# Swapping side chains on a nanobody against a bS18 acetyltransferase

The starting design is a 113-residue nanobody with no reliably predicted way of sitting on its target, the [ribosomal protein bS18]-alanine N-acetyltransferase from Erysipelotrichaceae. All structures and binding outcomes here are computed, not measured.

The target: MIRQMIPADLDRICDLETISFKEAWTRDSFEYELSQNPFSHQIVLEEGGLILGYAIFWIMFEQAQLASIAVDPGYRKLGKGWQLLNQAIETAKAEGCELFTLEVRVGNAPARTMYEQRGFTPIHLSKNYYSDGEDALVMGLGI

The starting nanobody: QVQLVESGGGLVQPGRSLRLSCAASGYLRDYPYVAWYRQAPGKQRELVASILGFFYINYADSVKGRFTISRDNGKNTVYLQMNSLKPEDTAVYYCNVGLNSYWGQGTQVTVSS

The predicted pose of the binder on its target:
């Protein structure tokens, strides 16, 4: 079941973030998203009382952007990332967005494949986007 | 809990250029909104330039064509390239991240006559 993220989720969300990313968001960053970022939407995928994944996305007038998405490593490749992504896209459509964008490391083939299968296409290459110097591929989807 | 440190200000002659930098603690990519504001003596703080998301870049009319805002998330830095400086550009320039959530201390830019 996908539901809104709440402050009580943050211990688990921070654990998932830390095991998923080299440049993990801090607890303060998630708290900012929940209470201080007027553009932010935050969802969790919960099954049997366990949070298995989350997504944070921003709705900025007519455009939306995926800010973070993660799935518990033990539950990957079971369609959970797809469920979260689709919910974010449907929420953005309901809010009147016309474009949904994201960035992804050029070397992250699994993530790029999922986005391409959902209909995202490359729109820009952001040079040296990540702190280790890797480029980001900016992808977009008309919605 | 983002701290912002501006640099690059100074005294310059009209027509010259300066590049302001704003170094952030933490990851700038986590914030869709970055901006530069300025405040001249006796005036209200005004927006100079902003970036929202990937594609929304806005400039004050007074600086269009002369100033360019950019962000480098790899270096966690926001820039303001200021060309063709005029005495009217004299102000303290402030970096803003997160739509008024975080502010730097400011850097003075003085365009002398």
């Amino acid at each position: 079941m996908i539901r809104q993220m709440i402050p009580a989720d943050l211990d688990r969300i921070c654990d998932l973030e830390t095991i998923s990313f080299k440049e993990a968001w801090t607890r303060d960053s998630f708290e900012y998203e929940l209470s201080q970022n007027p553009f932010s939407h935050q969802i969790v995928l919960e099954e049997g009382g366990l949070i298995l994944g989350y997504a944070i996305f921003w709705i900025m007038f007519e455009q939306a952007q995926l800010a973070s998405i993660a799935v518990d490593p033990g539950y990957r490749k079971l369609g959970k990332g797809w469920q979260l992504l689709n919910q974010a896209i449907e929420t953005a459509k309901a809010e009147g967005c016309e474009l949904f964008t994201l960035e992804v490391r050029v070397g992250n083939a699994p993530a790029r494949t999922m986005y391409e299968q959902r209909g995202f296409t490359p729109i820009h290459l952001s040079k040296n986007y990540y702190s280790d110097g890797e480029d980001a591929l900016v992808m977009g989807l008309g919605i | 809990q983002v701290q912002l440190v501006e640099s690059g200000g100074g005294l310059v002659q009209p027509g010259r250029s300066l590049r302001l930098s704003c170094a952030a603690s933490g990851y700038l990519r986590d914030y869709p909104y970055v901006a530069w504001y300025r405040q001249a003596p006796g005036k209200q703080r005004e927006l100079v330039a902003s970036i929202l998301g990937f594609f929304y870049i806005n400039y004050a009319d007074s600086v269009k064509g002369r100033f360019t805002i950019s962000r480098d998330n790899g270096k966690n830095t926001v820039y303001l390239q200021m060309n063709s400086l005029k005495p009217e550009d004299t102000a303290v320039y402030y970096c803003n991240v997160g739509l008024n959530s975080y502010w730097g201390q400011g850097t003075q830019v003085t365009v002398s006559s």

Residues are numbered sequentially along each chain, not by an antibody scheme. Each variant is made from, and compared with, the best design so far, called the reference.

## P32W

Swapping binder P32 for tryptophan in CDR1, the first binding loop, diminishes predicted binding. Neither version settles into a dependable pose, so contacts cannot say why.

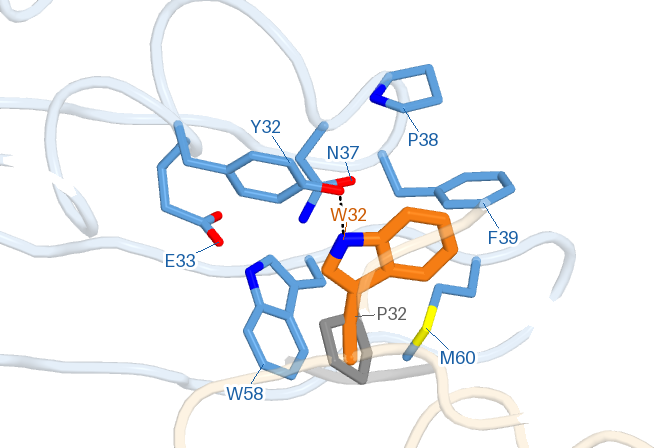
P32W near target Y32, N37, W58 and M60, with the old side chain gray, the new one orange and target residues blue. These views use one predicted model apiece and draw its polar contacts as dashes; the text goes by what most predictions agree on, which may be fewer bonds.

## Y56L

The short version for Y56L, in the binder's CDR2: likely worse binding. An aromatic ring gives way to a smaller, branched side chain, but with the placement still uncertain, the cause is unclear.

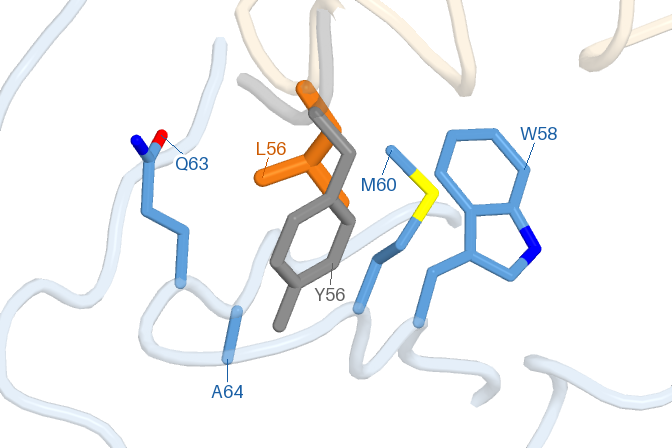
Y56L near target W58, M60 and Q63, with the old binder laid onto the new pose.

## D30H

Between the reference and the CDR1 variant D30H, the better predicted binder is the variant. The nanobody now has a credible pose, in which H30 rests against target W25 and hydrogen-bonds to it. Histidine offers both a flat ring and polar nitrogens, which may suit a tryptophan neighbor better than aspartate's negative charge does. D30H is carried forward.

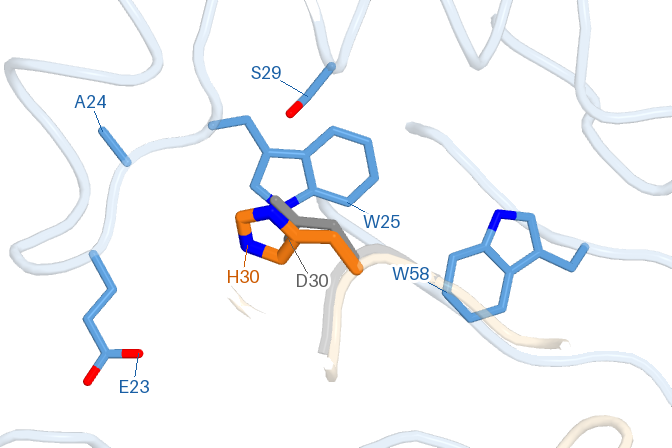
D30H beside target E23, W25 and S29.

## Y27K and Y31W

If Y27K and Y31W are made together in CDR1, the nanobody is expected to bind far worse. In the reference, binder Y27 lies against target E23, and binder Y31 against target Y32. The variant has no trustworthy pose. Lysine could in principle pair with glutamate, and tryptophan is still aromatic, but the combination is poorly tolerated. Either swap could be responsible, and both tyrosines stay.

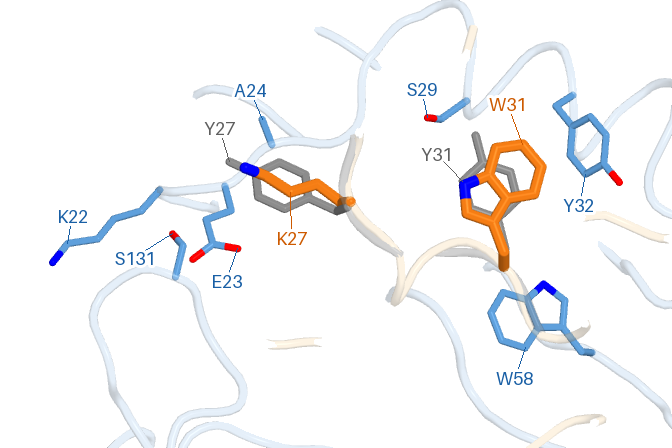
Y27K and Y31W with target K22, E23, S29 and Y32.

## P32V and Y56W

The double swap P32V and Y56W is classed as neutral for predicted affinity. Valine touches target W58 as proline did. Binder W56 keeps the tyrosine's contact with target F61, but trades packing against Q63 and hydrogen bonding to E62 for a bond to the M60 backbone.

Elsewhere, binder H30 bonds to the backbone of target E23, the binder's F54 backbone bonds to target Q65, and binder F55 reaches target T101, while binder L52 leaves target F61. Gains and losses may cancel, and the reference stands.

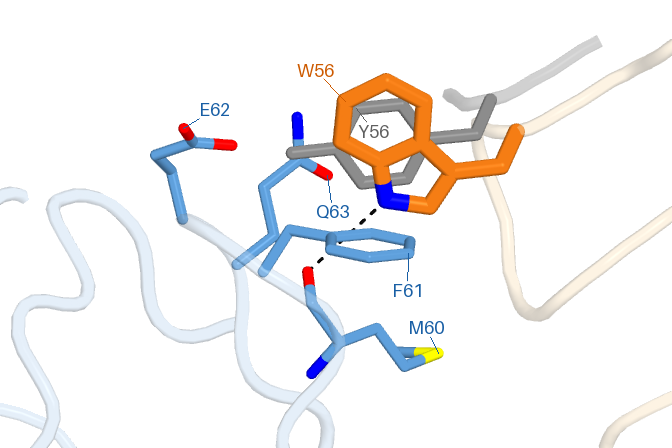
Y56W beside target M60, F61, E62 and Q63.

## G53M

With G53M in CDR2, modelled binding is greatly diminished. The binder's glycine just grazes target M60 and Q65, and with methionine there the pose becomes uncertain. There is probably too little room for a long side chain, or the loop may need glycine's backbone freedom. Glycine stays.

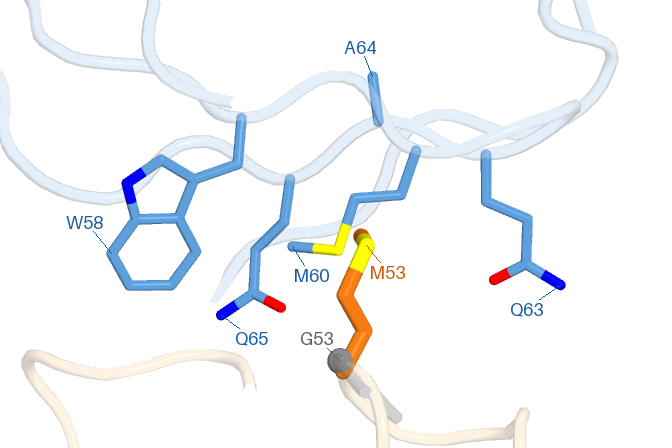
G53M among target W58, M60, Q63 and Q65.

## F54L and L99H

In short, for binder swaps F54L in CDR2 and L99H in CDR3: likely better binding. F54 spreads across target Q65, T101, E103 and V138, whereas leucine retains only T101. Binder L99 meets target P38 and F39, whereas histidine retains F39.

These reduced contacts do not explain the gain. A smaller residue might relieve crowding against the target's strands, but neither swap is tested alone. Both enter the reference.

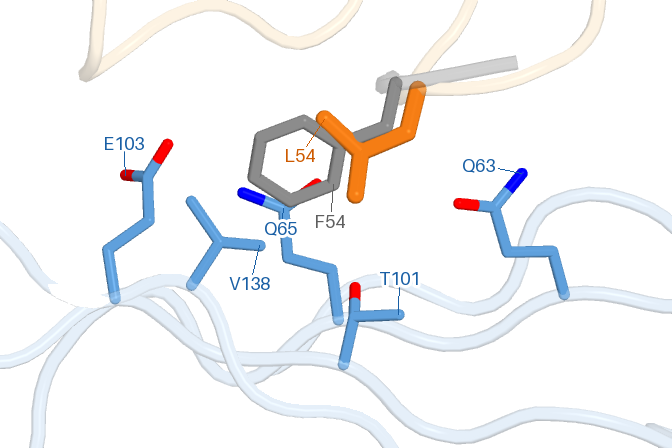
F54L facing target Q65, T101, E103 and V138.

## S101G

Of the reference and the CDR3 variant S101G, neither is predicted to be the better binder. The serine sits against target Y32, which glycine only brushes, and binder H99 loses touch with target F39. Those contacts seem to count for little in this setting. The swap is not adopted.

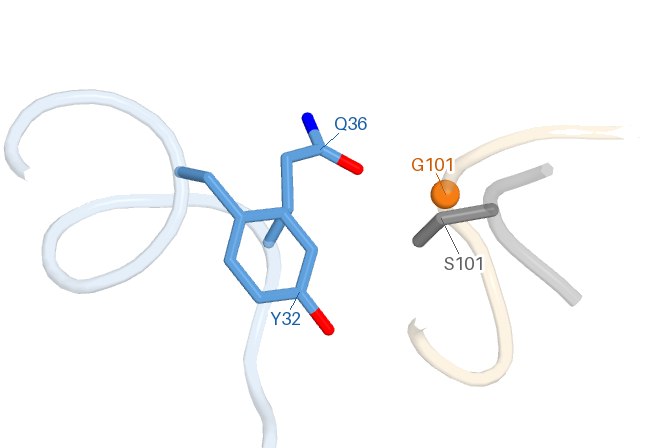
S101G next to target Y32 and Q36.

## Y56R

Make Y56R in CDR2, and the nanobody is predicted to bind better. Tyrosine lies against target M60, F61 and Q63 and hydrogen-bonds to E62. Arginine keeps the F61 contact and forms a salt bridge with E62, while the backbone of binder L52 gains a hydrogen bond to target Q63.

A long side chain with a positive tip plausibly suits a patch where an aromatic ring adjoins an acid. This variant becomes the reference.

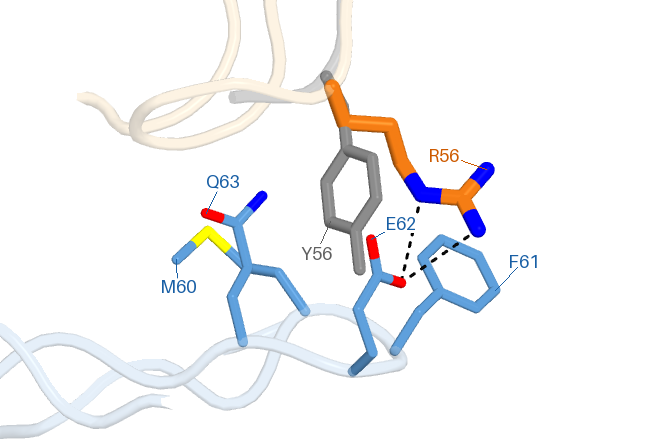
Y56R with target M60, F61, E62 and Q63.

## H30N

The CDR1 variant H30N is classed as affinity-neutral in the prediction. Like histidine, asparagine both touches target W25 and hydrogen-bonds to it. This suggests that a ring is optional if a polar side chain can do the same job. The reference keeps H30.

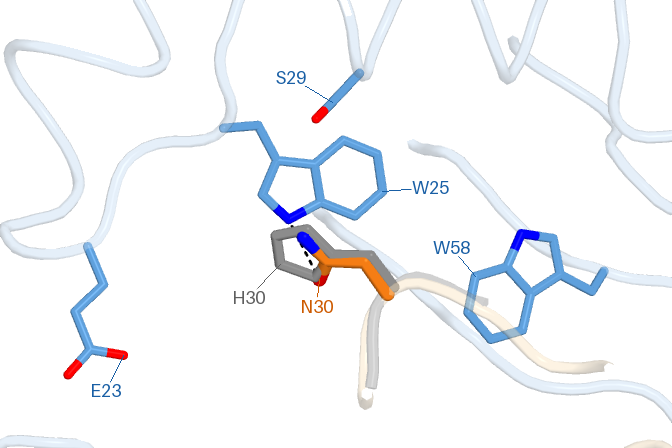
H30N near target E23, W25 and S29.

## R29F

The CDR1 swap R29F sharply diminishes predicted binding. Arginine forms a salt bridge with target E23 and lies along target Y129 and Y130. Of these, phenylalanine holds on to Y129 alone. A neutral ring apparently cannot replace arginine's combination of charge and reach, so R29 stays.

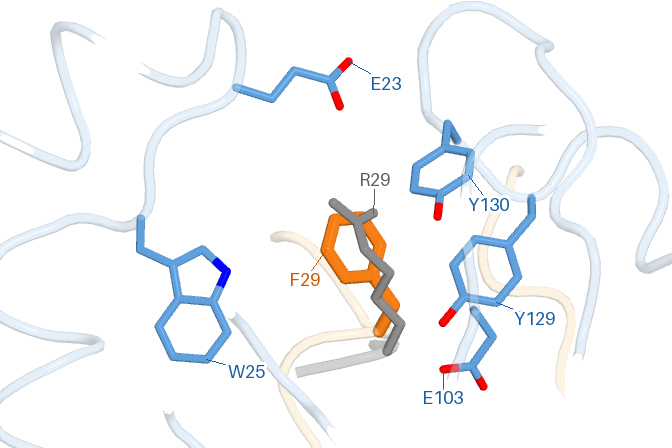
R29F among target E23, Y129 and Y130.

## P32N

The short version for binder P32N: likely better binding. Asparagine preserves proline's contact with target W58, extends to M60 and hydrogen-bonds to N37, although the backbone bond from binder L52 to target Q63 is lost.

A compact amide can serve a polar partner at the edge of a hydrophobic patch. That may be its advantage over valine, whose side chain cannot hydrogen-bond, and the much bulkier tryptophan. N32 joins the reference.

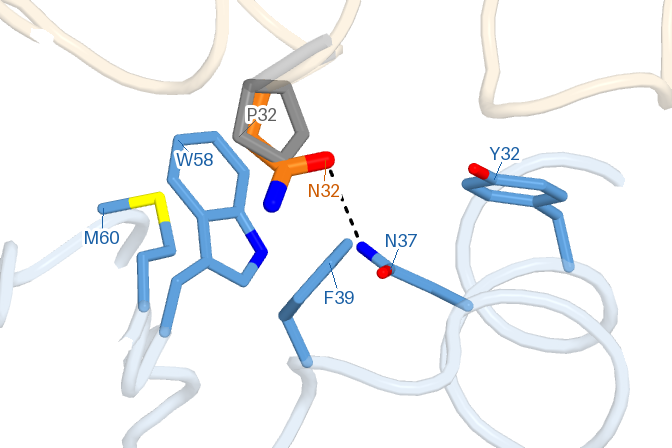
P32N with target N37, W58 and M60.

## S101G with R56 and N32 in place

Between the updated reference and its S101G variant, the variant is the better predicted binder. Here serine touches target Y32 and hydrogen-bonds to target Q36, while glycine merely skims Y32.

The new contacts come from other binder residues. Y31 hydrogen-bonds to target S29, N100 bonds to the backbone of target Q36, and H99 takes over from G98 in making a backbone bond to target Y32. Glycine may let the loops settle differently, and its earlier neutral result suggests that the benefit depends on the surrounding sequence. This time G101 is kept.

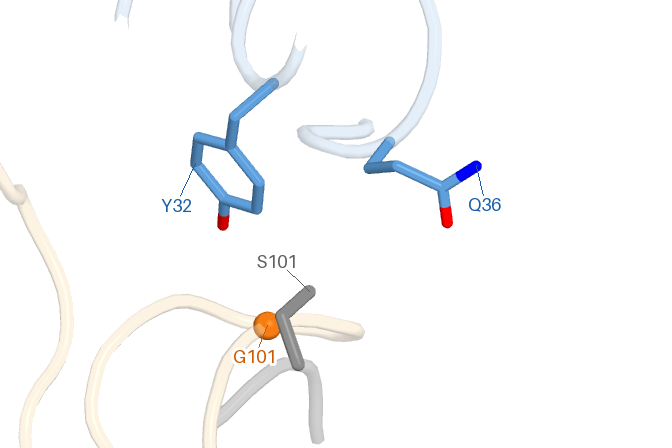
S101G alongside target Y32 and Q36.

## H30G

If H30G is made in CDR1, the nanobody is expected to bind worse. Histidine's packing against target W25 disappears, as do its hydrogen bonds to W25 and the E23 backbone. Glycine makes only glancing contact with target W25, E33 and W58, and binder Y31 loses its bond to target S29. The position seems to need a side chain that engages the tryptophan, so H30 stays.

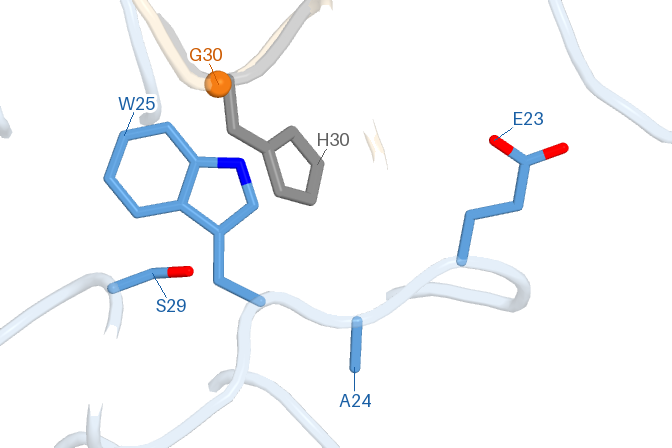
H30G beside target E23, W25 and S29.

## R56F

The CDR2 swap R56F falls in the neutral class for computed affinity. Phenylalanine gives up the salt bridge but lies across target M60, F61, E62 and Q63, while binder R29 loses its packing against target E23.

Broader packing may offset the missing charge, so the salt bridge looks dispensable. The contacts do not make clear why phenylalanine matches arginine when tyrosine, in an earlier background, falls short. The reference keeps R56.

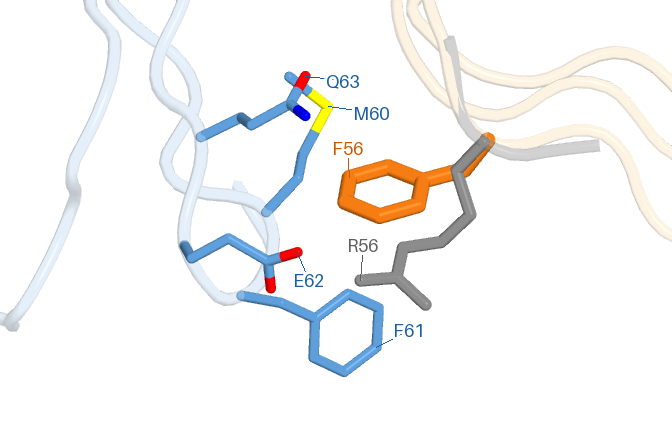
R56F against target M60, F61, E62 and Q63.

## D30H, P32N, F54L, Y56R, L99H and S101G together

The best design overall carries these six swaps. It has a confidently modelled interface and is predicted to bind far better than the starting nanobody.

Its sequence: QVQLVESGGGLVQPGRSLRLSCAASGYLRHYNYVAWYRQAPGKQRELVASILGLFRINYADSVKGRFTISRDNGKNTVYLQMNSLKPEDTAVYYCNVGHNGYWGQGTQVTVSS

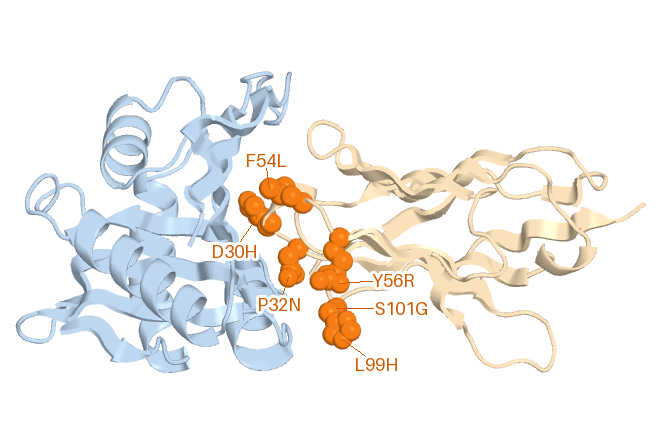
The whole final complex, with the target pale blue, the binder pale orange and side chains that differ from the start as orange spheres.

## What this target wants from a binder

In CDR1, the predictions favor arginine at binder position 29, spanning target E23, Y129 and Y130. They favor histidine or asparagine at 30 to engage target W25, and a small amide at 32 to bond with target N37 beside W58 and M60. Tyrosines at 27 and 31 cover target E23 and Y32.

In CDR2, they favor glycine at 53 and either arginine or phenylalanine at 56, against target F61 and E62. Binder L52, L54 and F55 supply nonpolar packing nearby, though the support for L54 comes only in combination with H99. In CDR3, H99 and N100 meet target Y32, Q36, P38 and F39, and glycine at 101 helps once binder R56 and N32 are present.

The swaps to avoid, by these predictions, are a long side chain at 53, phenylalanine in place of R29, glycine at 30, and Y27K combined with Y31W. Tryptophan at 32 and leucine at 56 also fare worse, though both are tried only on a design with no settled pose.